# Substitutions in a minibinder against ferrous iron transport protein A

One leucine on a strand of ferrous iron transport protein A serves this binding site twice: its backbone pairs with a strand of a 63-residue minibinder, and it offers a nonpolar surface to the binder's side chains.

Target sequence: MENLRPLCLIPMGKTGSIKKITGKDIIKRRLMDLGFVEGTAVKAVRKSPTGDPTAYLVKGVLIALRKEEASMVLCVEGGVSNERGFPRGD

Starting binder: PPPPDGYRFVVIYNPDGSSATRLEADDAEMIREWYEGFRADGYKPVLVKSRAEAKALVAAANQ

This is the structural model for those sequences.
């Protein structure tokens, strides 16, 4: 079995590949609408000044998630990033 | 209190204005913290009212 980790445990600057989203259907649907879908790379970019929430780069957009929400997203760390950081140069 | 029905938006320009990214968060306090943090780091954040407006500003900046 691959090394699954909650998104909230992916280190700053590192990327995970989304494998599945746990939790209640309404939160799962919102995350999927924001681009958190299986196979998508997500990069942990920046913590807020107070340490939570964290901004995650997904499909060129920064999405701020609280630790509780990010813990519902299970990833394989070390996935391929389609971003080098933020802000994105085109 | 934050609106119950949506995310909040900020468009973050590079200091020289050459490109931009947008950030979404689901309450106003979270957005304010991000705004101030980016501003302190030398970026030029701008609060916007809608996802459509944020997307348009990013597209214009990055063309």
């Amino acid at each position: 079995m691959e090394n699954l980790r909650p998104l909230c445990l992916i280190p700053m600057g590192k990327t995970g590949s989304i494998k599945k989203i746990t939790g209640k259907d309404i939160i799962k649907r919102r995350l999927m609408d924001l681009g958190f879908v299986e196979g998508t790379a997500v990069k942990a970019v920046r913590k807020s000044p107070t340490g939570d929430p964290t901004a995650y780069l997904v499909k060129g957009v920064l999405i701020a998630l609280r630790k509780e929400e990010a813990s519902m997203v299970l990833c394989v760390e070390g996935g391929v990033s389609n971003e080098r950081g933020f802000p994105r140069g085109d | 209190p934050p609106p119950p029905d949506g995310y909040r938006f900020v468009v973050i320009y590079n200091p020289d204005g050459s490109s931009a990214t947008r950030l979404e968060a689901d309450d106003a306090e979270m957005i304010r913290e991000w705004y101030e943090g980016f501003r302190a780091d030398g970026y030029k954040p701008v609060l916007v009212k809608s996802r459509a407006e944020a997307k348009a500003l990013v597209a214009a900046a990055n063309q």

That leucine is target Leu62. The binder's second strand forms backbone hydrogen bonds with it and with target Ala64, while the binder's first helix sets Trp34 against target Arg46, Lys47, Ser48, Pro53, Thr54, Ala55 and Ala64. All structures and binding effects described here are computed, not measured. Each mutant is built on the current lead, the best binder so far, and compared with it.

## Trp21, Ile23 and His62

The first mutant has tryptophan in place of Thr21, isoleucine in place of Leu23 and histidine in place of Asn62. The two strand residues touch target Leu62, Thr21 also meets target Phe86 and Pro87, and Asn62 has no steady partner.

It scores below the starting design. No reliable binding mode emerges, so contacts cannot explain the loss.

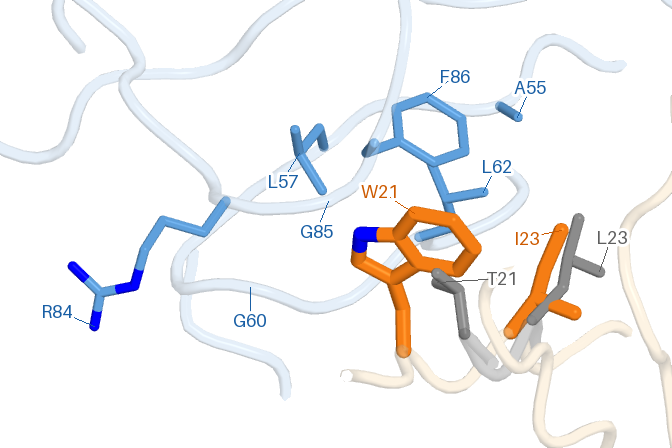
Trp21 and Ile23 near target Leu62 and Phe86, with old side chains gray, new ones orange and the target blue. Only one of the repeated predictions is pictured each time, with dashes for its possible hydrogen bonds; the text counts only contacts that most of the models share.

## Trp23 and Asp33

Tryptophan in place of Leu23 changes a contact with target Leu62, and aspartate in place of Glu33 shortens a helix residue hydrogen-bonded to target Thr50.

The calculation disfavors the pair and leaves the binder's position uncertain. The indole may be too bulky beside the paired strands.

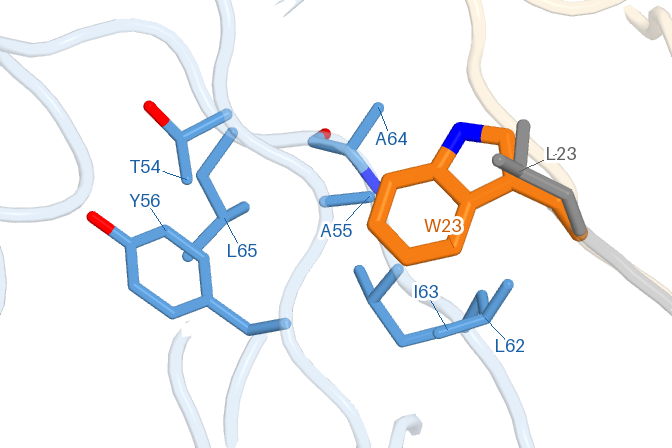
Trp23 overlaid on the earlier pose, near target Leu62 and Ala64.

## Arg21, Ala24 and Asp33

This mutant carries arginine in place of Thr21, alanine in place of Glu24 and aspartate in place of Glu33. The original side chains meet target Leu62, Ile63 and Thr50, respectively.

The combination is expected to reduce affinity. No dependable complex results, though a charge at position 21 plausibly suits its nonpolar surroundings poorly.

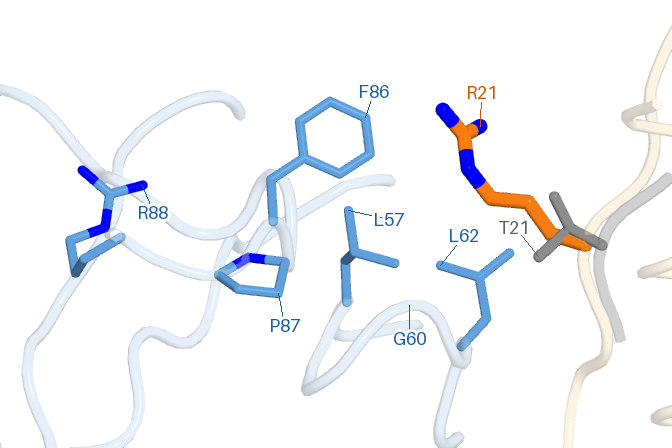
Arg21 with target Leu62, Phe86 and Pro87.

## Tyr12, Thr24 and Tyr33

Tyrosine in place of Ile12, which grazes target Leu62, accompanies threonine in place of Glu24 and tyrosine in place of Glu33, the partners of target Ile63 and Thr50.

The mutant scores below the current lead. Its placement is unresolved, and no single substitution can be blamed.

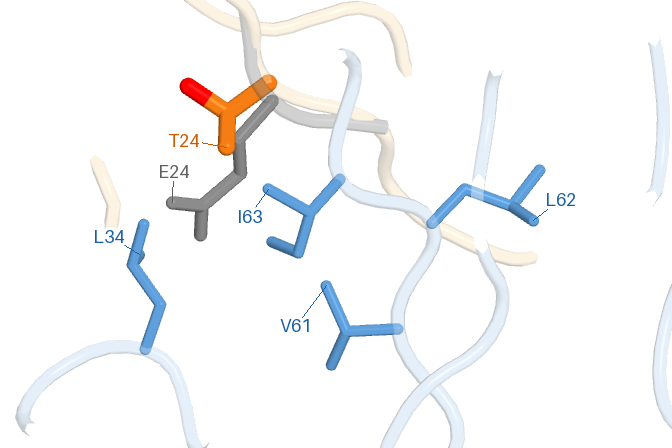
Thr24 overlaid on the earlier pose, near target Val61 and Ile63.

## Tyr12, Trp27 and Phe33

Tyrosine in place of Ile12 returns, with tryptophan in place of Asp27 and phenylalanine in place of Glu33. Asp27 forms a salt bridge with target Arg66, and Glu33 bonds to target Thr50.

Reduced affinity is expected. The geometry is uncertain, but losing the salt bridge could contribute.

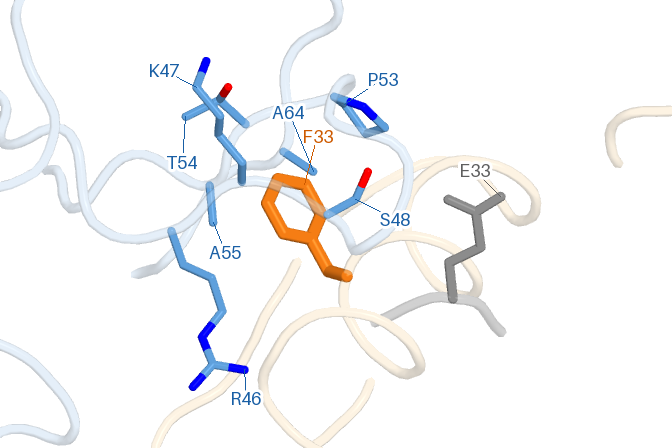
Phe33 overlaid on the earlier pose, near target Ser48 and Pro53.

## Trp24 and Asp38

Tryptophan in place of Glu24 alters the strand beside target Ile63, while aspartate in place of Phe38 alters a helix residue lying against target Arg46.

This pair is disfavored, with no well-defined complex. One possible cost is the loss of nonpolar packing at position 38.

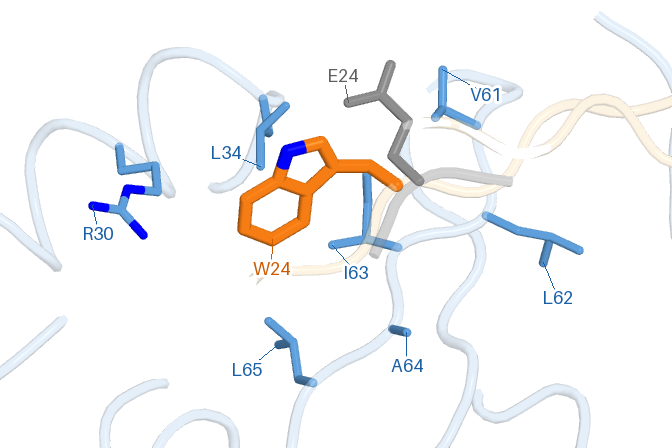
Trp24 with target Leu34, Val61 and Ile63.

## Asp33 and Ala37

The first helix receives aspartate in place of Glu33, the partner of target Thr50, and alanine in place of Gly37, which only brushes target Arg46.

The calculation favors this mutant, and it becomes the current lead. Asp33 gives up the hydrogen bond and just reaches target Pro49, while Ala37 rests against that proline. Alanine adds a small nonpolar contact and generally stabilizes helices relative to glycine, which may explain the gain, although neither substitution is tested alone.

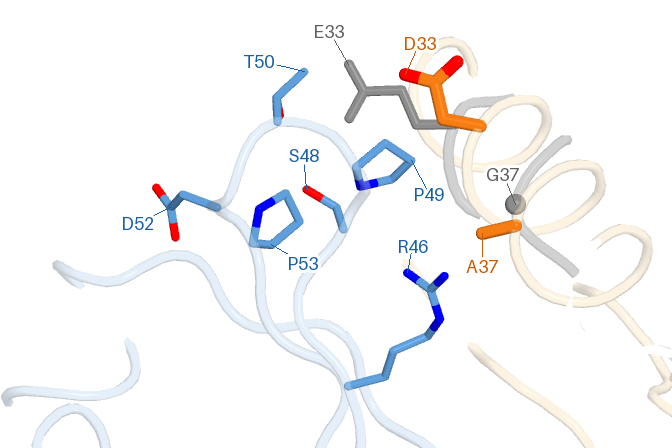
Asp33 and Ala37 with target Arg46, Pro49 and Thr50.

## Ala24, Gly33 and Met38

Next come alanine in place of Glu24, glycine in place of Asp33 and methionine in place of Phe38. In the current lead, Glu24 lies against target Val61 and Ile63, Asp33 skims target Pro49, and Phe38 meets target Arg46 and Phe86.

The mutant scores far below the lead and cannot be placed reliably. Reduced packing and a more flexible helix are possible causes.

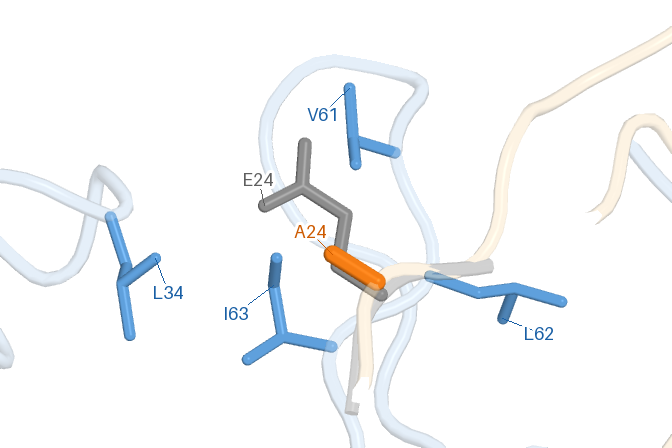
Ala24 with target Val61 and Ile63.

## Arg24, Trp38 and Ile43

Arginine in place of Glu24, beside target Val61 and Ile63, joins tryptophan in place of Phe38 and isoleucine in place of Tyr43. Both original rings touch target Phe86.

Affinity is expected to fall sharply. Reshaping this aromatic cluster may be costly, but there is no trustworthy structure to confirm it.

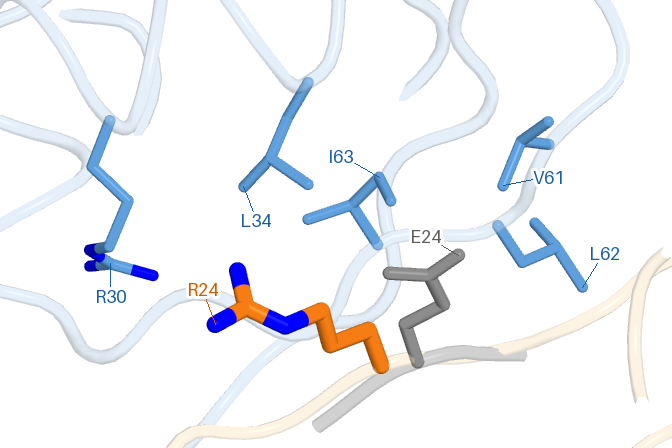
Arg24 with target Arg30, Leu34 and Ile63.

## His12, Lys24 and Gln51

Here the binder has histidine in place of Ile12, lysine in place of Glu24 and glutamine in place of Arg51. Ile12 contacts target Phe86, Glu24 contacts target Val61 and Ile63, and Arg51 makes no lasting contact.

The calculation strongly disfavors the set and settles on no clear arrangement. A positive charge at position 24 might sit badly near target Arg30.

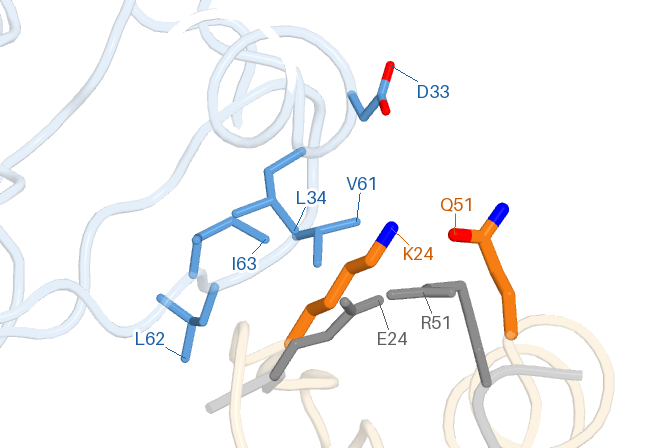
The Lys24 and Gln51 substitutions, with target Leu34, Val61 and Ile63.

## Ile24 and Lys43

Isoleucine in place of Glu24 changes the neighbor of target Val61 and Ile63, and lysine in place of Tyr43 changes a loop contact with target Phe86.

Together they score far below the current lead. The binding mode is undetermined, leaving the drop unexplained.

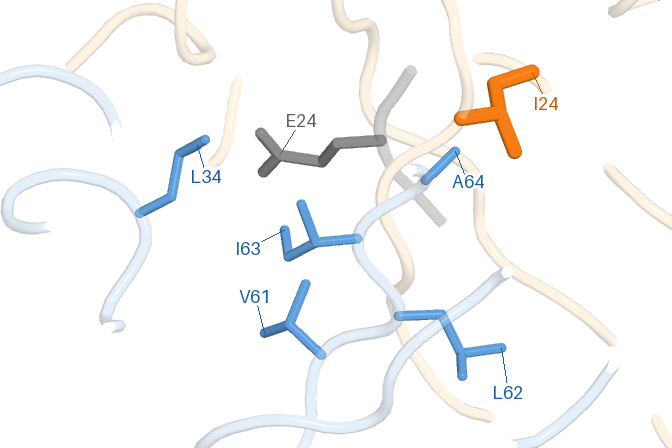
Ile24 overlaid on the earlier pose, near target Leu34, Val61 and Ile63.

## Arg24, Tyr30 and Trp41

This mutant combines arginine in place of Glu24, tyrosine in place of Met30 and tryptophan in place of Asp41. Glu24 lies along the target strand, Met30 touches target Pro53, and Asp41 pairs with target Arg46.

A large reduction in affinity is expected. No convincing complex emerges, and removal of the Asp41 salt bridge is one plausible factor.

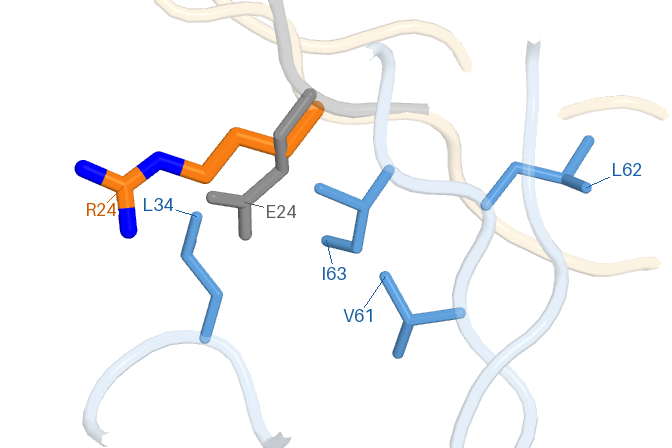
Arg24 with target Leu34, Val61 and Ile63.

## Leu4, Phe34 and Lys43

Leucine in place of Pro4 comes with phenylalanine in place of Trp34 and lysine in place of Tyr43. Pro4 has no stable contact, Trp34 covers the patch around target Pro53 and Ala55, and Tyr43 touches target Phe86.

The mutant scores above the current lead and replaces it. Phe34 keeps all the tryptophan's partners, so a smaller ring apparently suffices. Lys43 still touches target Phe86 and adds a hydrogen bond to the backbone of target Pro87, while binder Phe38 gains contact with target Leu62. Leu4 stays off the interface. The added contacts may account for the gain, but the credit cannot be divided.

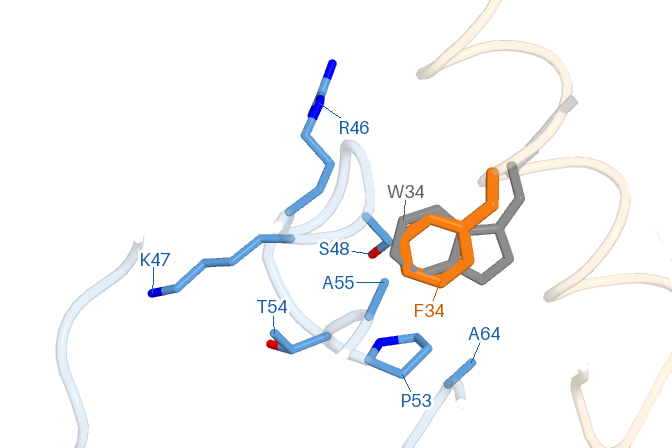
Phe34 with target Arg46, Pro53, Ala55 and Ala64.

## Val25 and Arg30

Valine in place of Ala25 enlarges a residue that scarcely reaches target Ala64. Arginine in place of Met30 changes one that lies against target Pro53 and Arg66.

The pair is disfavored. Val25 now packs against target Ala64 and binder Phe38 reaches target Val45, but binder Glu24 loses contact with target Val61. The new arginine still touches the proline while bringing its charge close to target Arg66, and that repulsion probably outweighs the added packing.

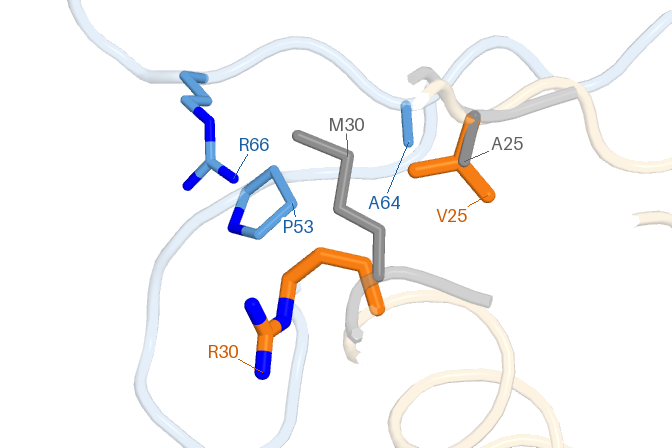
Binder Val25 and Arg30 with target Pro53, Ala64 and Arg66.

## Phe21, Gln30 and Asp43

The substitutions are phenylalanine in place of Thr21, glutamine in place of Met30 and aspartate in place of Lys43. On the target, Thr21 touches Leu62 and Phe86, Met30 touches Pro53 and Arg66, and Lys43 engages Phe86 and Pro87.

They are expected to reduce affinity. Phe21 additionally reaches target Leu57, Gly85 and Pro87, and Asp43 forms a salt bridge with target Arg88. However, the lysine's contacts disappear, position 30 loses target Arg66, and binder Phe38 leaves target Leu62. The new interactions seem not to repay those losses.

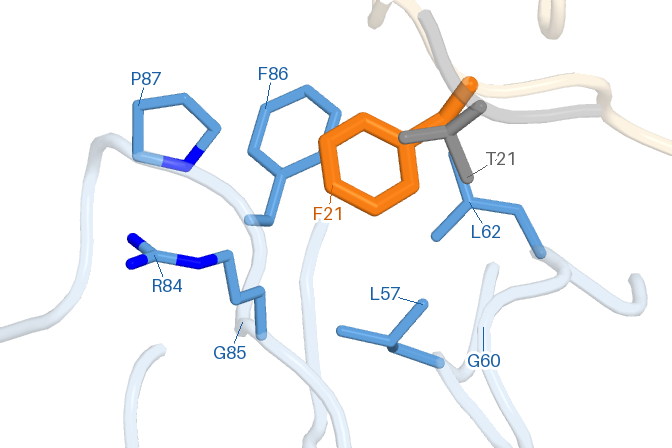
Phe21 with target Leu57, Leu62, Phe86 and Pro87.

## Ser25, Arg27 and Arg34

Serine in place of Ala25, near target Ala64, accompanies arginine in place of both Asp27 and Phe34. Asp27 pairs with target Arg66, and Phe34 occupies the patch around target Ala55.

This mutant scores far below the current lead, with no reliable placement. It probably suffers from trading a salt bridge and an aromatic anchor for positive charges near target arginines.

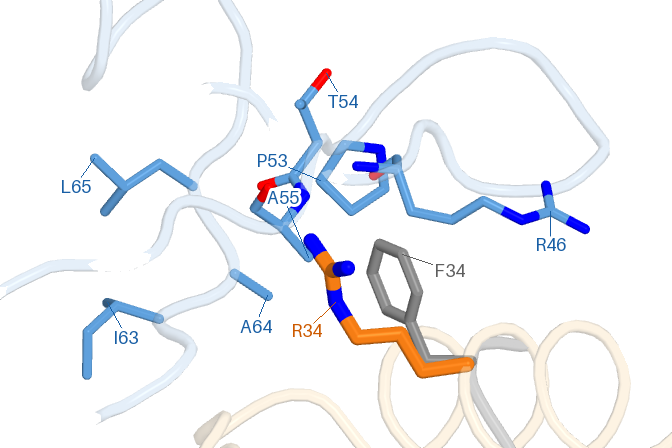
Binder Arg34 overlaid on the earlier pose, near target Arg46, Pro53 and Ala55.

## Tyr22, Ile24 and Asp29

The binder takes tyrosine in place of Arg22, isoleucine in place of Glu24 and aspartate in place of Glu29. Arg22 and Glu24 pair with the target strand and touch its Val61, Glu24 also meets target Ile63, and Glu29 has no steady partner.

The set is expected to enhance affinity and becomes the current lead. The backbone pairing persists, Tyr22 lies on target Val61, and Ile24 adds target Leu34 to the glutamate's contacts. Elsewhere, binder Tyr7 gains target Arg30 and Leu34, and binder Thr21 hydrogen-bonds to the backbone of target Gly60.

Less polar side chains plausibly suit this hydrophobic face. Yet Ile24 and Lys43, both now present, are strongly disfavored together in an earlier lead, so their value appears to depend on the surrounding sequence.

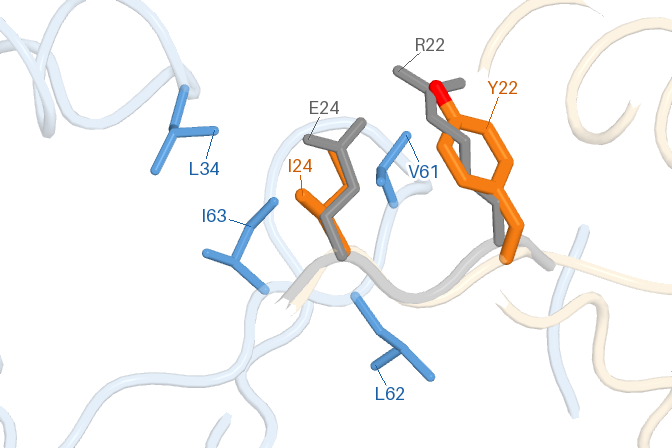
Tyr22 and Ile24 with target Leu34, Val61 and Ile63.

## Pro7, Val21 and Ala22

Proline in place of Tyr7 joins valine in place of Thr21 and alanine in place of Tyr22. On the target, Tyr7 contacts Arg30 and Leu34, Thr21 contacts Gly60, Leu62 and Phe86, and Tyr22 covers Val61.

The calculation disfavors the mutant. Pro7 makes no steady contact, and Ala22 keeps only its backbone bond. Val21 touches target Val61 and Leu62 but loses the hydrogen bond and target Phe86. Any of these losses could contribute.

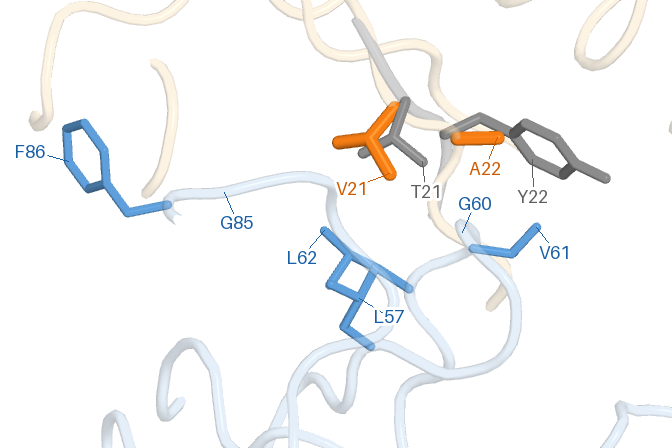
Val21 and Ala22 with target Gly60, Val61 and Leu62.

## Val19, Val21 and Ala22

Valine in place of Ser19, a loop residue without a regular partner, accompanies valine in place of Thr21 and alanine in place of Tyr22, both lying along target Gly60 to Leu62.

The result scores far below the current lead. Val19 stays off the target, and positions 21 and 22 change as in the preceding mutant. Binder Asn14 also loses target Pro87, and binder Ala37 loses a backbone hydrogen bond to target Arg46, suggesting a wider shift across the interface.

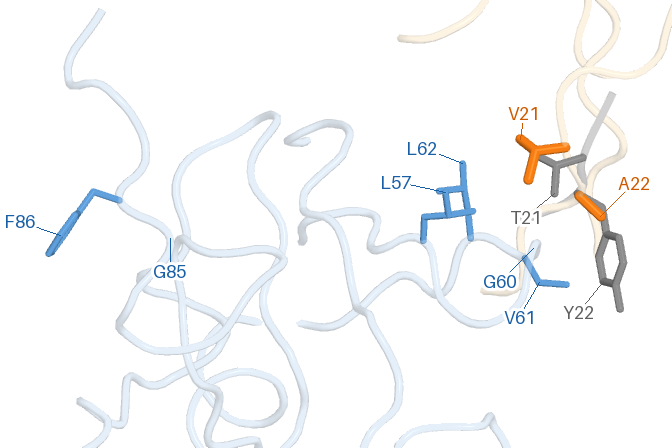
Val21 and Ala22 with target Val61, Leu62 and Phe86.

## The final design and what the target wants

The best design overall is the mutant that introduces Tyr22, Ile24 and Asp29, and it carries forward Leu4, Asp33, Phe34, Ala37 and Lys43. It scores far above the starting design, and its interface is predicted with confidence.

Final binder: PPPLDGYRFVVIYNPDGSSATYLIADDADMIRDFYEAFRADGKKPVLVKSRAEAKALVAAANQ

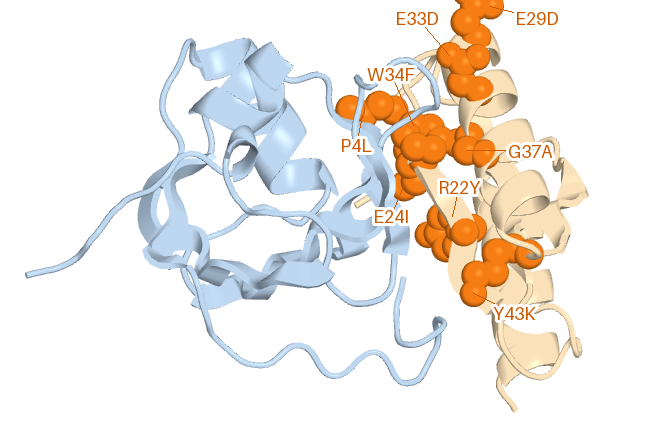
The final complex, with the target pale blue, the binder pale orange and side chains that differ from the start as orange spheres.

The predictions favor a binder strand whose positions 22 and 24 pair with the backbone of target Leu62 and Ala64. In the best design, Tyr22, Ile24 and Tyr7 cover the hydrophobic face formed by target Leu34, Val61 and Ile63. Binder Leu23 rests on target Leu62, and the small, polar Thr21 combines packing with a hydrogen bond.

On the helix, the favored arrangement has aromatic rings at positions 34 and 38, alanine at 37 against target Pro49, and methionine at 30 against target Pro53. Around this core, binder Asp26, Asp27 and Asp41 pair with target Arg30, Arg66 and Arg46, respectively.

The calculation disfavors mutants that put positive charge near those arginines, remove salt bridges, or replace Thr21, Leu23 or Phe38. Because every mutant combines substitutions, these preferences describe combinations more securely than single residues.